Nanobody substitutions against a DUF306 domain-containing protein

The target is a DUF306 domain-containing protein from Actinomycetes.

Target sequence: MSACAAPQAGAAGTWGTDAQGKPQLVLADDGGLTGTDGCNRLVGSWELKDGTVQFGQVASTMMFCDGVDTWLSGLSTGRVDGSTLHILDVDGHEIGTLARS

Starting nanobody, numbered sequentially rather than by an antibody scheme: QVQLQESGGGLVQAGGSLRLSCAASGYTSGIVKMGWYRQAPGKEREFVAAINTNGNTEYADSVKGRFTISRDNAKNTVYLQMNSLKPEDTAVYYCAADKVRPYKSYTYWGQGTQVTVSS

Structure prediction before any mutation:
Amino acid sequence: MSACAAPQAGAAGTWGTDAQGKPQLVLADDGGLTGTDGCNRLVGSWELKDGTVQFGQVASTMMFCDGVDTWLSGLSTGRVDGSTLHILDVDGHEIGTLARS
Amino acid sequence: QVQLQESGGGLVQAGGSLRLSCAASGYTSGIVKMGWYRQAPGKEREFVAAINTNGNTEYADSVKGRFTISRDNAKNTVYLQMNSLKPEDTAVYYCAADKVRPYKSYTYWGQGTQVTVSS
């Protein structure tokens, strides 16, 4: 059983599109995170606390890809709203959204 | 806009050392990583090293153990300490910075600084 009750749509699952140059996160049931900001691969962890997705230490490859919007690399926390995951930076400002896929 | 200014390049004998600096100025809020690429004549630009605001680093295999990237937390300045230099390290070294804004990101490049390693 989950230790923390989330809204019906919980945070586990795949967010974003599996397409070249597009951001995607996979939030595994075991708390693992993998994904891409469209340029670099992301690996880390996540947990749901008080309705907020807390991203753990997220490591990434460090390529620079002109022409790719890599805003997801700034992720710090997230908020699930139905089928939309809102991604926030360290200052709590929204930097983008990902649709559940 | 973000401007990147490299410094510290020059001529050095094989086995020597150089320290490159790259200072970011202008609207620097939102820079999430900075790094270095290099380009030798007739070759494609290649990754050298990068560091992000969390302190994570990555190095090209060809420079691991010889080059160290570091960051001055207060100044949006990165340094590349290059030790045990080899003639194949000869290149123009370019600083790069990635900046994130809501829903967008931007990559900025410096003008480059020449590093020449003589045998």

All structures and binding effects described here are computed, and none is a laboratory measurement.

The first design makes P102->Y/Y103->H/T107->I in CDR3. In the starting binder, P102 grazes target E94 and I95, Y103 hydrogen-bonds to target E94, pairs backbones with I95 and rests on G96, and T107 lies against target F64. The binder with these substitutions is predicted to be a far stronger hit, and it becomes the parent sequence. Y102 covers target E94, I95 and G96. H103 keeps the backbone pairing and trades the E94 bond for packing on target W71 and hydrogen bonds to T97. I107 reaches target C65 as well as F64, and binder D98 gains a hydrogen bond to target T70. Fuller packing probably helps, though no single substitution can take the credit.

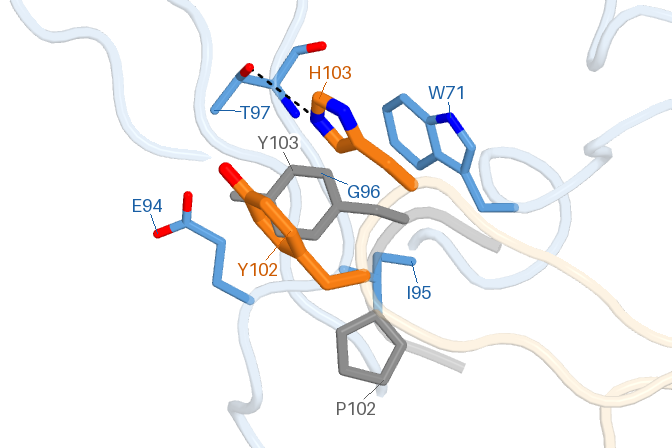
Y103->H and P102->Y beside target W71 and E94 to T97, with old side chains gray, new ones orange and target residues blue. The close-ups each come from a single predicted structure, whose polar contacts are dashed; the text goes by what most predictions agree on, which may be fewer bonds.

The next design is T53->L/N56->L/H103->G. In CDR2, T53 has no stable contact and N56 only brushes target V58, A59 and M62, while H103 in CDR3 holds target W71 and the I95 to T97 strand. Predicted binding goes down sharply. The leucines add nothing, G103 barely reaches target D69 and T70, and the binder shifts, pulling its V100 off target W71 and I95. Losing the histidine is the likeliest cause.

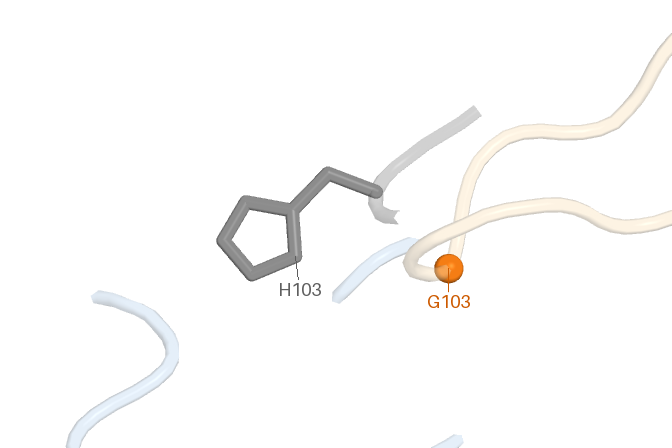
H103->G, with the parent overlaid on the variant's pose.

K33->E/N52->I/Y102->Q alters all three CDRs. K33 lies across target M62 and F64 and hydrogen-bonds to the M63 backbone, N52 touches target M62, and Y102 covers target E94 to G96. In this binder, the substitutions greatly reduce predicted binding. No reliable pose emerges, so the new contacts are unknown. Glutamate cannot donate a hydrogen bond as lysine does, which may be part of the cost.

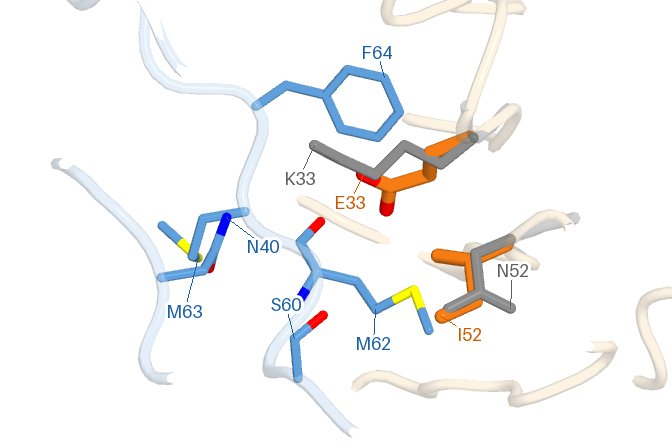
K33->E and N52->I placed on the parent's pose, near target M62, M63 and F64.

N56->L/H103->G again replaces the light CDR2 contact near target A59 and the histidine on the target strand, this time keeping binder T53. This binder is expected to bind far more weakly than the parent sequence. L56 skims target M62, G103 hardly meets the target, and binder S105 loses its bonds to the backbone of target V68 and T70. The loss therefore does not require T53->L, and a flexible glycine may loosen the neighboring stretch of CDR3.

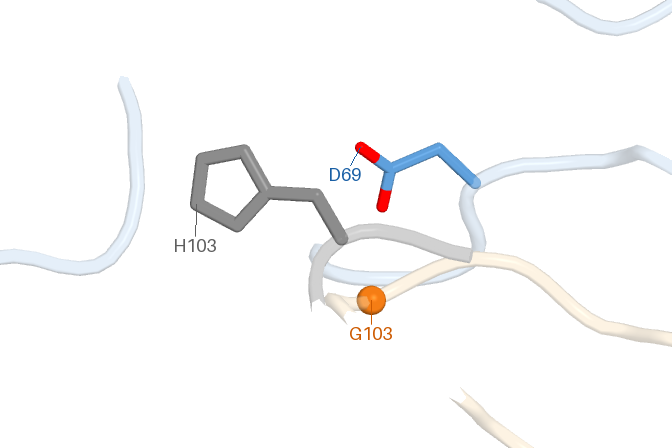
H103->G near target D69, with the parent overlaid on the variant's pose.

H103->Y/K104->T restores the original tyrosine where H103 meets target W71 and the strand, and replaces the lysine that forms a salt bridge with target D69. Relative to the parent sequence, the pair makes the modelled interaction weaker. Y103 still bonds to target I95 and T97 but does not pack against W71, and T104 offers target D69 a neutral hydrogen bond. The missing ring contact, the missing charge or both could explain this.

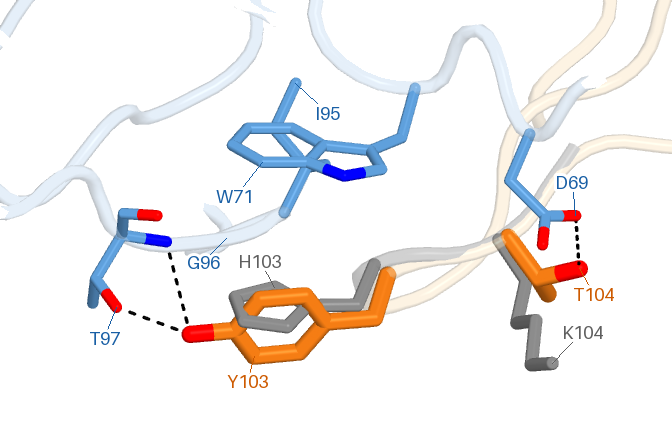
H103->Y and K104->T with target D69, W71 and I95 to T97.

Y102->F/S105->L/I107->L also stays within CDR3. Y102 rests on target E94 to G96, S105 hydrogen-bonds along the target's V68 to T70 loop, and I107 touches target F64 and C65. This binder is a far weaker predicted hit than the parent sequence, and it cannot be placed with confidence. S105->L is the most drastic change chemically, since leucine adds bulk and removes a bonding hydroxyl, but its effect is not isolated.

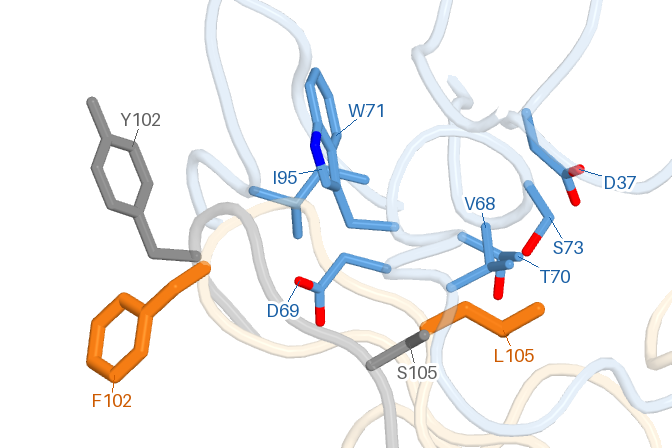
S105->L and Y102->F placed on the parent's pose, near target V68 to W71 and I95.

N52->Y/E58->F puts aromatic rings into CDR2. Both original residues touch target M62, and E58 also hydrogen-bonds to its backbone. Computed binding falls steeply. The pose is too uncertain to give contacts, but the rings may crowd the methionine, and a phenylalanine side chain cannot keep the hydrogen bond.

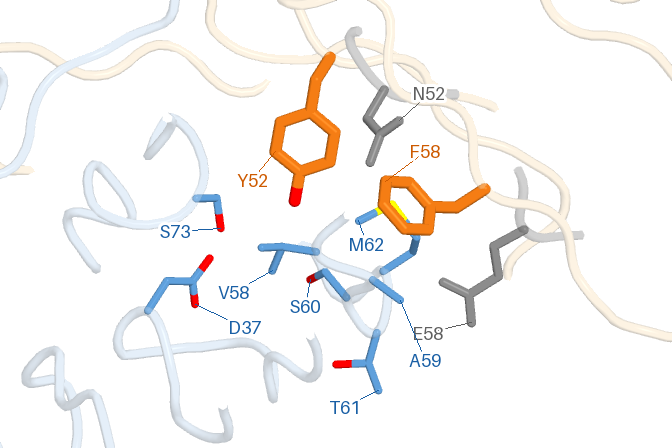
E58->F and N52->Y around target V58 to M62.

In E58->R/D98->I/Y102->W, the outgoing E58 bonds to the target M62 backbone, D98 touches target F64 and bonds to T70, and Y102 covers target E94 to G96. Together the substitutions reduce predicted binding. W102 extends to target T97, while R58 moves to target S60 and I98 to target M62. Binder K33 and Y37 swap their bonds with target M63 and F64 for bonds with S60 to M62. This rearranged grip on the loop may outweigh anything the larger ring adds.

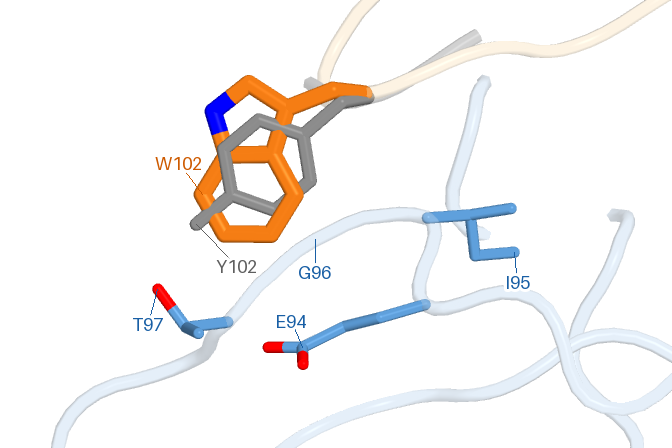
Y102->W against target E94, I95, G96 and T97.

N52->S/Y102->R/S105->G replaces residues that contact target M62, E94 to G96, and V68 to T70, respectively. The result is predicted to bind much more weakly than the parent sequence. S52 and G105 make only glancing contacts, and R102 finds no steady partner. The binder shifts, so that its I107 meets target D66 and its V100 leaves target W71 and I95. Thinning several parts of the interface at once probably costs more than the new contact returns.

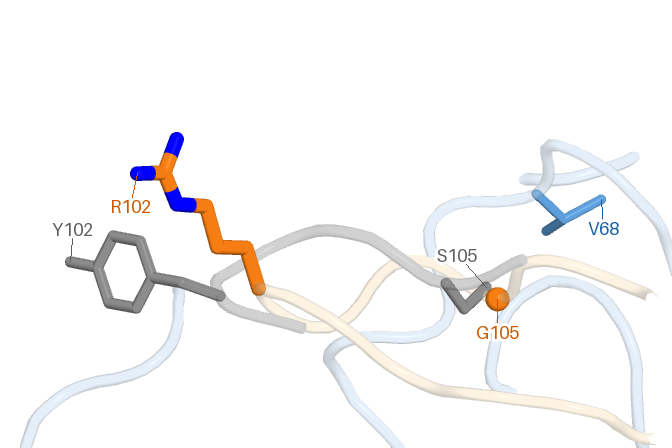
S105->G and Y102->R with target V68, the parent overlaid on the variant's pose.

A50->D/R101->L/S105->R changes an alanine that sits against target M62, an arginine that grazes target W71 and I95, and the serine bonded to target V68 to T70. Relative to the parent sequence, this makes the computed interaction far weaker. There is no dependable pose to inspect. A charge beside the nonpolar methionine and a long arginine in the serine's place are both plausible liabilities.

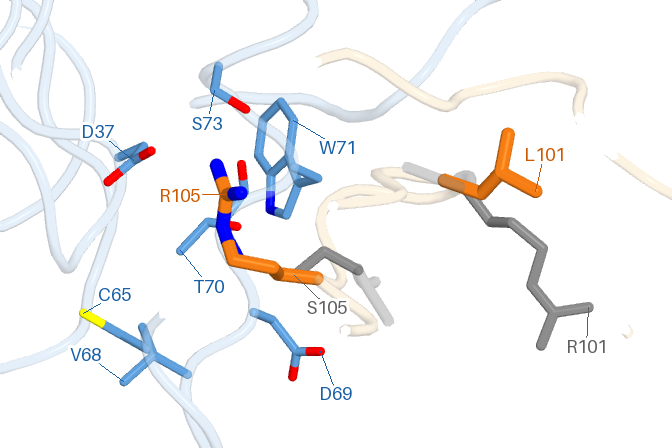
S105->R and R101->L placed on the parent's pose, near target V68 to W71.

S29->R/H103->G/K104->T pairs a CDR1 position that just reaches target D91 with the CDR3 residues holding the target strand and D69. The binder is predicted to be a much weaker hit than the parent sequence. R29 makes no lasting contact. In a shifted pose, G103 pairs backbones with target T70, T104 rests on target G67, and binder V100 loses target W71 and I95. New backbone bonds to the target loop apparently cannot replace the hold on the strand.

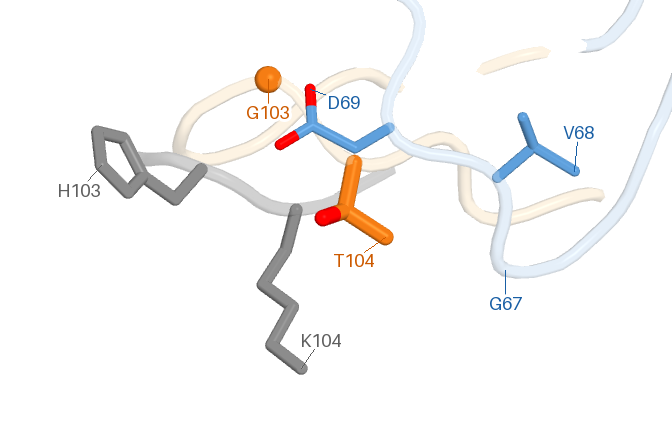
H103->G and K104->T near target G67 to D69, with the parent overlaid on the variant's pose.

In N54->V/A96->F/Y102->N, the original N54 brushes target V58, A96 sits against target F64, and Y102 lies over target E94 to G96. Predicted binding goes down a long way, and the pose is unresolved. A phenylalanine at binder position 96 might take the space that target F64 needs, and asparagine offers less packing surface than tyrosine.

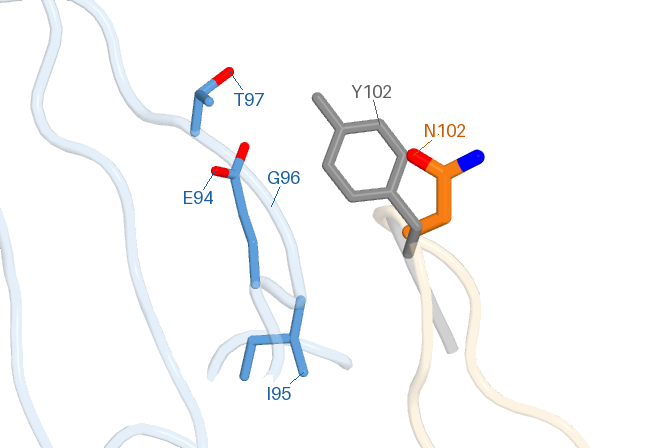
Y102->N beside target E94 to T97.

N56->L/R101->G changes two lightly engaged residues: N56 in CDR2 skims target V58, A59 and M62, and R101 in CDR3 skims target W71 and I95. In this binder, the pair boosts predicted binding, and the design becomes the parent sequence. L56 packs against target A59, S60 and M62, G101 remains peripheral, and binder H103 adds packing on target T97. Leucine may supply useful nonpolar surface while glycine lets CDR3 settle, though their shares cannot be separated. The result also points to H103->G as the problem in the earlier N56->L designs.

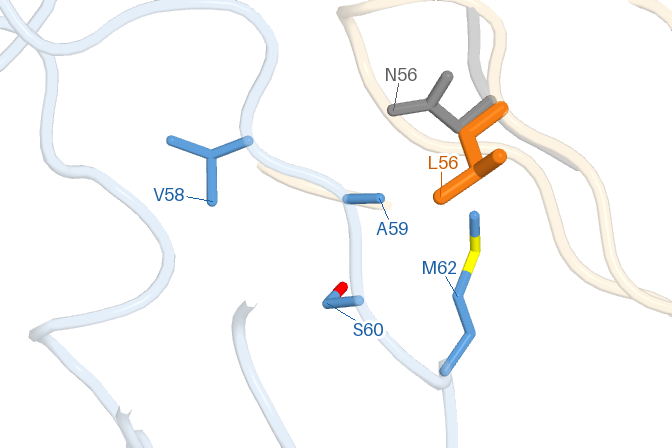
N56->L with target V58, A59, S60 and M62.

N52->Y/A97->Y enlarges N52, which touches target M62, and A97, which only grazes target F64. This binder is expected to bind far more weakly than the new parent sequence. It adopts a different pose, with Y52 on target Q57 and V58 and Y97 on target M62. The likely reading is that the parent's arrangement cannot accommodate one or both rings.

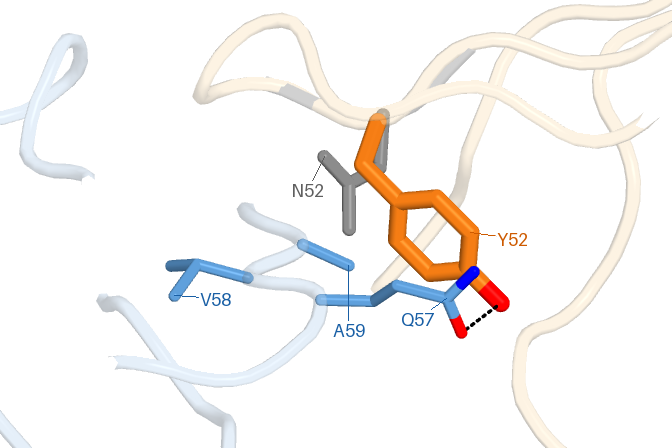
N52->Y near target Q57 to A59, with the parent overlaid on the variant's pose.

V32->Y/N52->L/K104->T replaces a CDR1 valine in faint contact with target S73 and G74, the asparagine on target M62, and the lysine paired with target D69. Relative to the parent sequence, the predicted interaction is weaker. Y32 packs against target S73 and G74 and bonds to T70, and L52 keeps target M62, although binder L56 loses it. T104 scarcely reaches target D69, so the lost salt bridge may outweigh the added contacts.

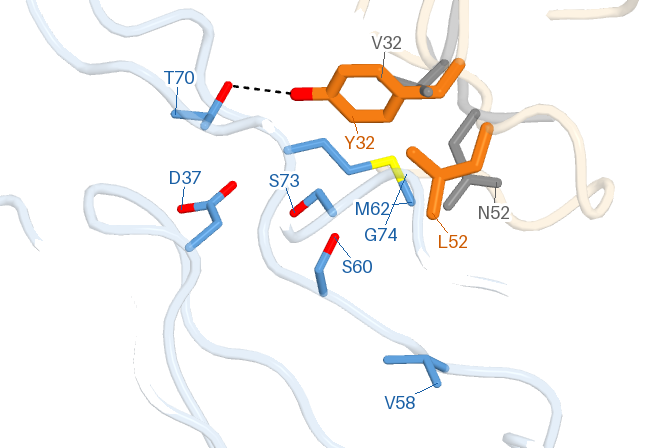
V32->Y and N52->L with target M62, T70, S73 and G74.

V100->L/H103->L/S105->G alters the CDR3 contacts of V100 with target W71 and I95, of H103 with target W71 and the strand, and of S105 with target V68 to T70. This binder is a far weaker computed hit than the parent sequence. Neither leucine holds a steady contact, G105 pairs backbones with target G67, and binder Y102 leaves target E94. Nonpolar bulk alone seems a poor replacement for the original shapes and hydrogen bonds.

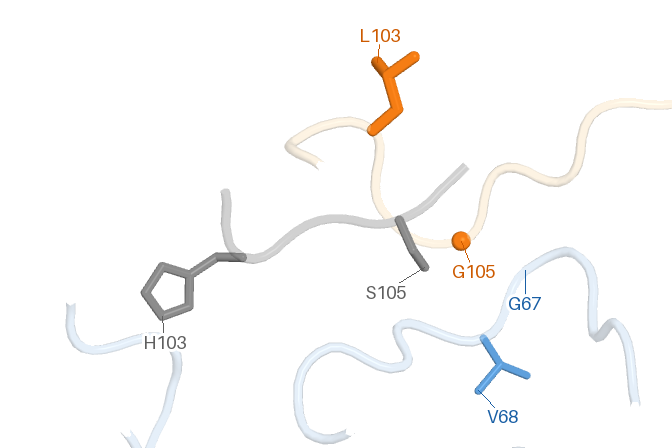
S105->G and H103->L near target G67 and V68, with the parent overlaid on the variant's pose.

H103->G/K104->T removes the ring lying on target W71, G96 and T97 along with the charge facing target D69. Modelled binding drops sharply. G103 retains only the backbone pairing with target I95, T104 is barely in contact, and binder V100 comes off target I95. This suggests that backbone pairing needs the support of these side chains.

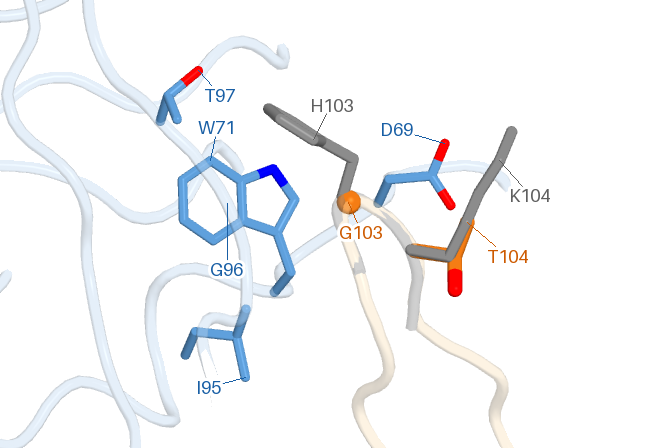
H103->G and K104->T with target D69, W71 and I95 to T97.

The best design overall carries N56->L/R101->G/P102->Y/Y103->H/T107->I. It has a confidently modelled interface and is predicted to bind far better than the starting nanobody.

Final sequence: QVQLQESGGGLVQAGGSLRLSCAASGYTSGIVKMGWYRQAPGKEREFVAAINTNGLTEYADSVKGRFTISRDNAKNTVYLQMNSLKPEDTAVYYCAADKVGYHKSYIYWGQGTQVTVSS

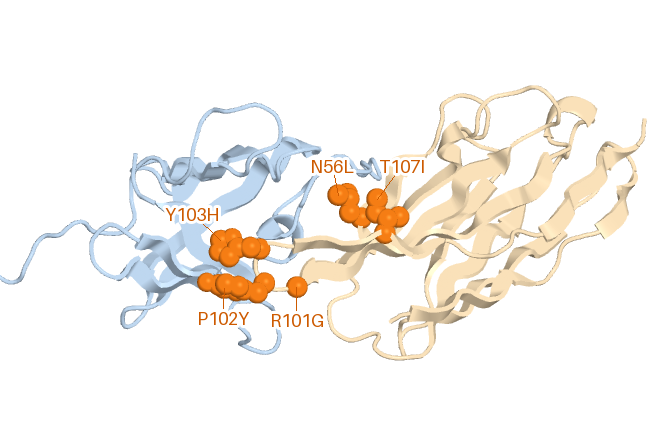
The final complex, with the target pale blue, the binder pale orange and side chains that differ from the start as orange spheres.

The predictions favor a binder that holds the target's M62 to F64 stretch, its V68 to W71 segment and its I95 to T97 strand together. Around target M62 and F64, the favored binder keeps small residues at A50, A96 and A97, a modest one at N52, and hydrogen bonds from K33, Y37 and E58 to the target backbone. Its aliphatic L56 and I107 extend the packing at either end.

In CDR3, the predictions favor an aromatic Y102 lying along the target strand and H103 bonding to that strand while touching target W71, supported by binder V100. They also favor a positive K104 opposite target D69, a small hydroxyl at S105 for target V68 to T70, and binder D98 bonded to target T70. Binder position 101 can do without a side chain.

The predictions disfavor glycine or leucine at binder position 103, threonine at 104, replacing S105, and adding large rings or new charges around target M62 and F64. Each of these was tried alongside other substitutions, so the recurring patterns at 103, 104 and 105 are the firmest guides.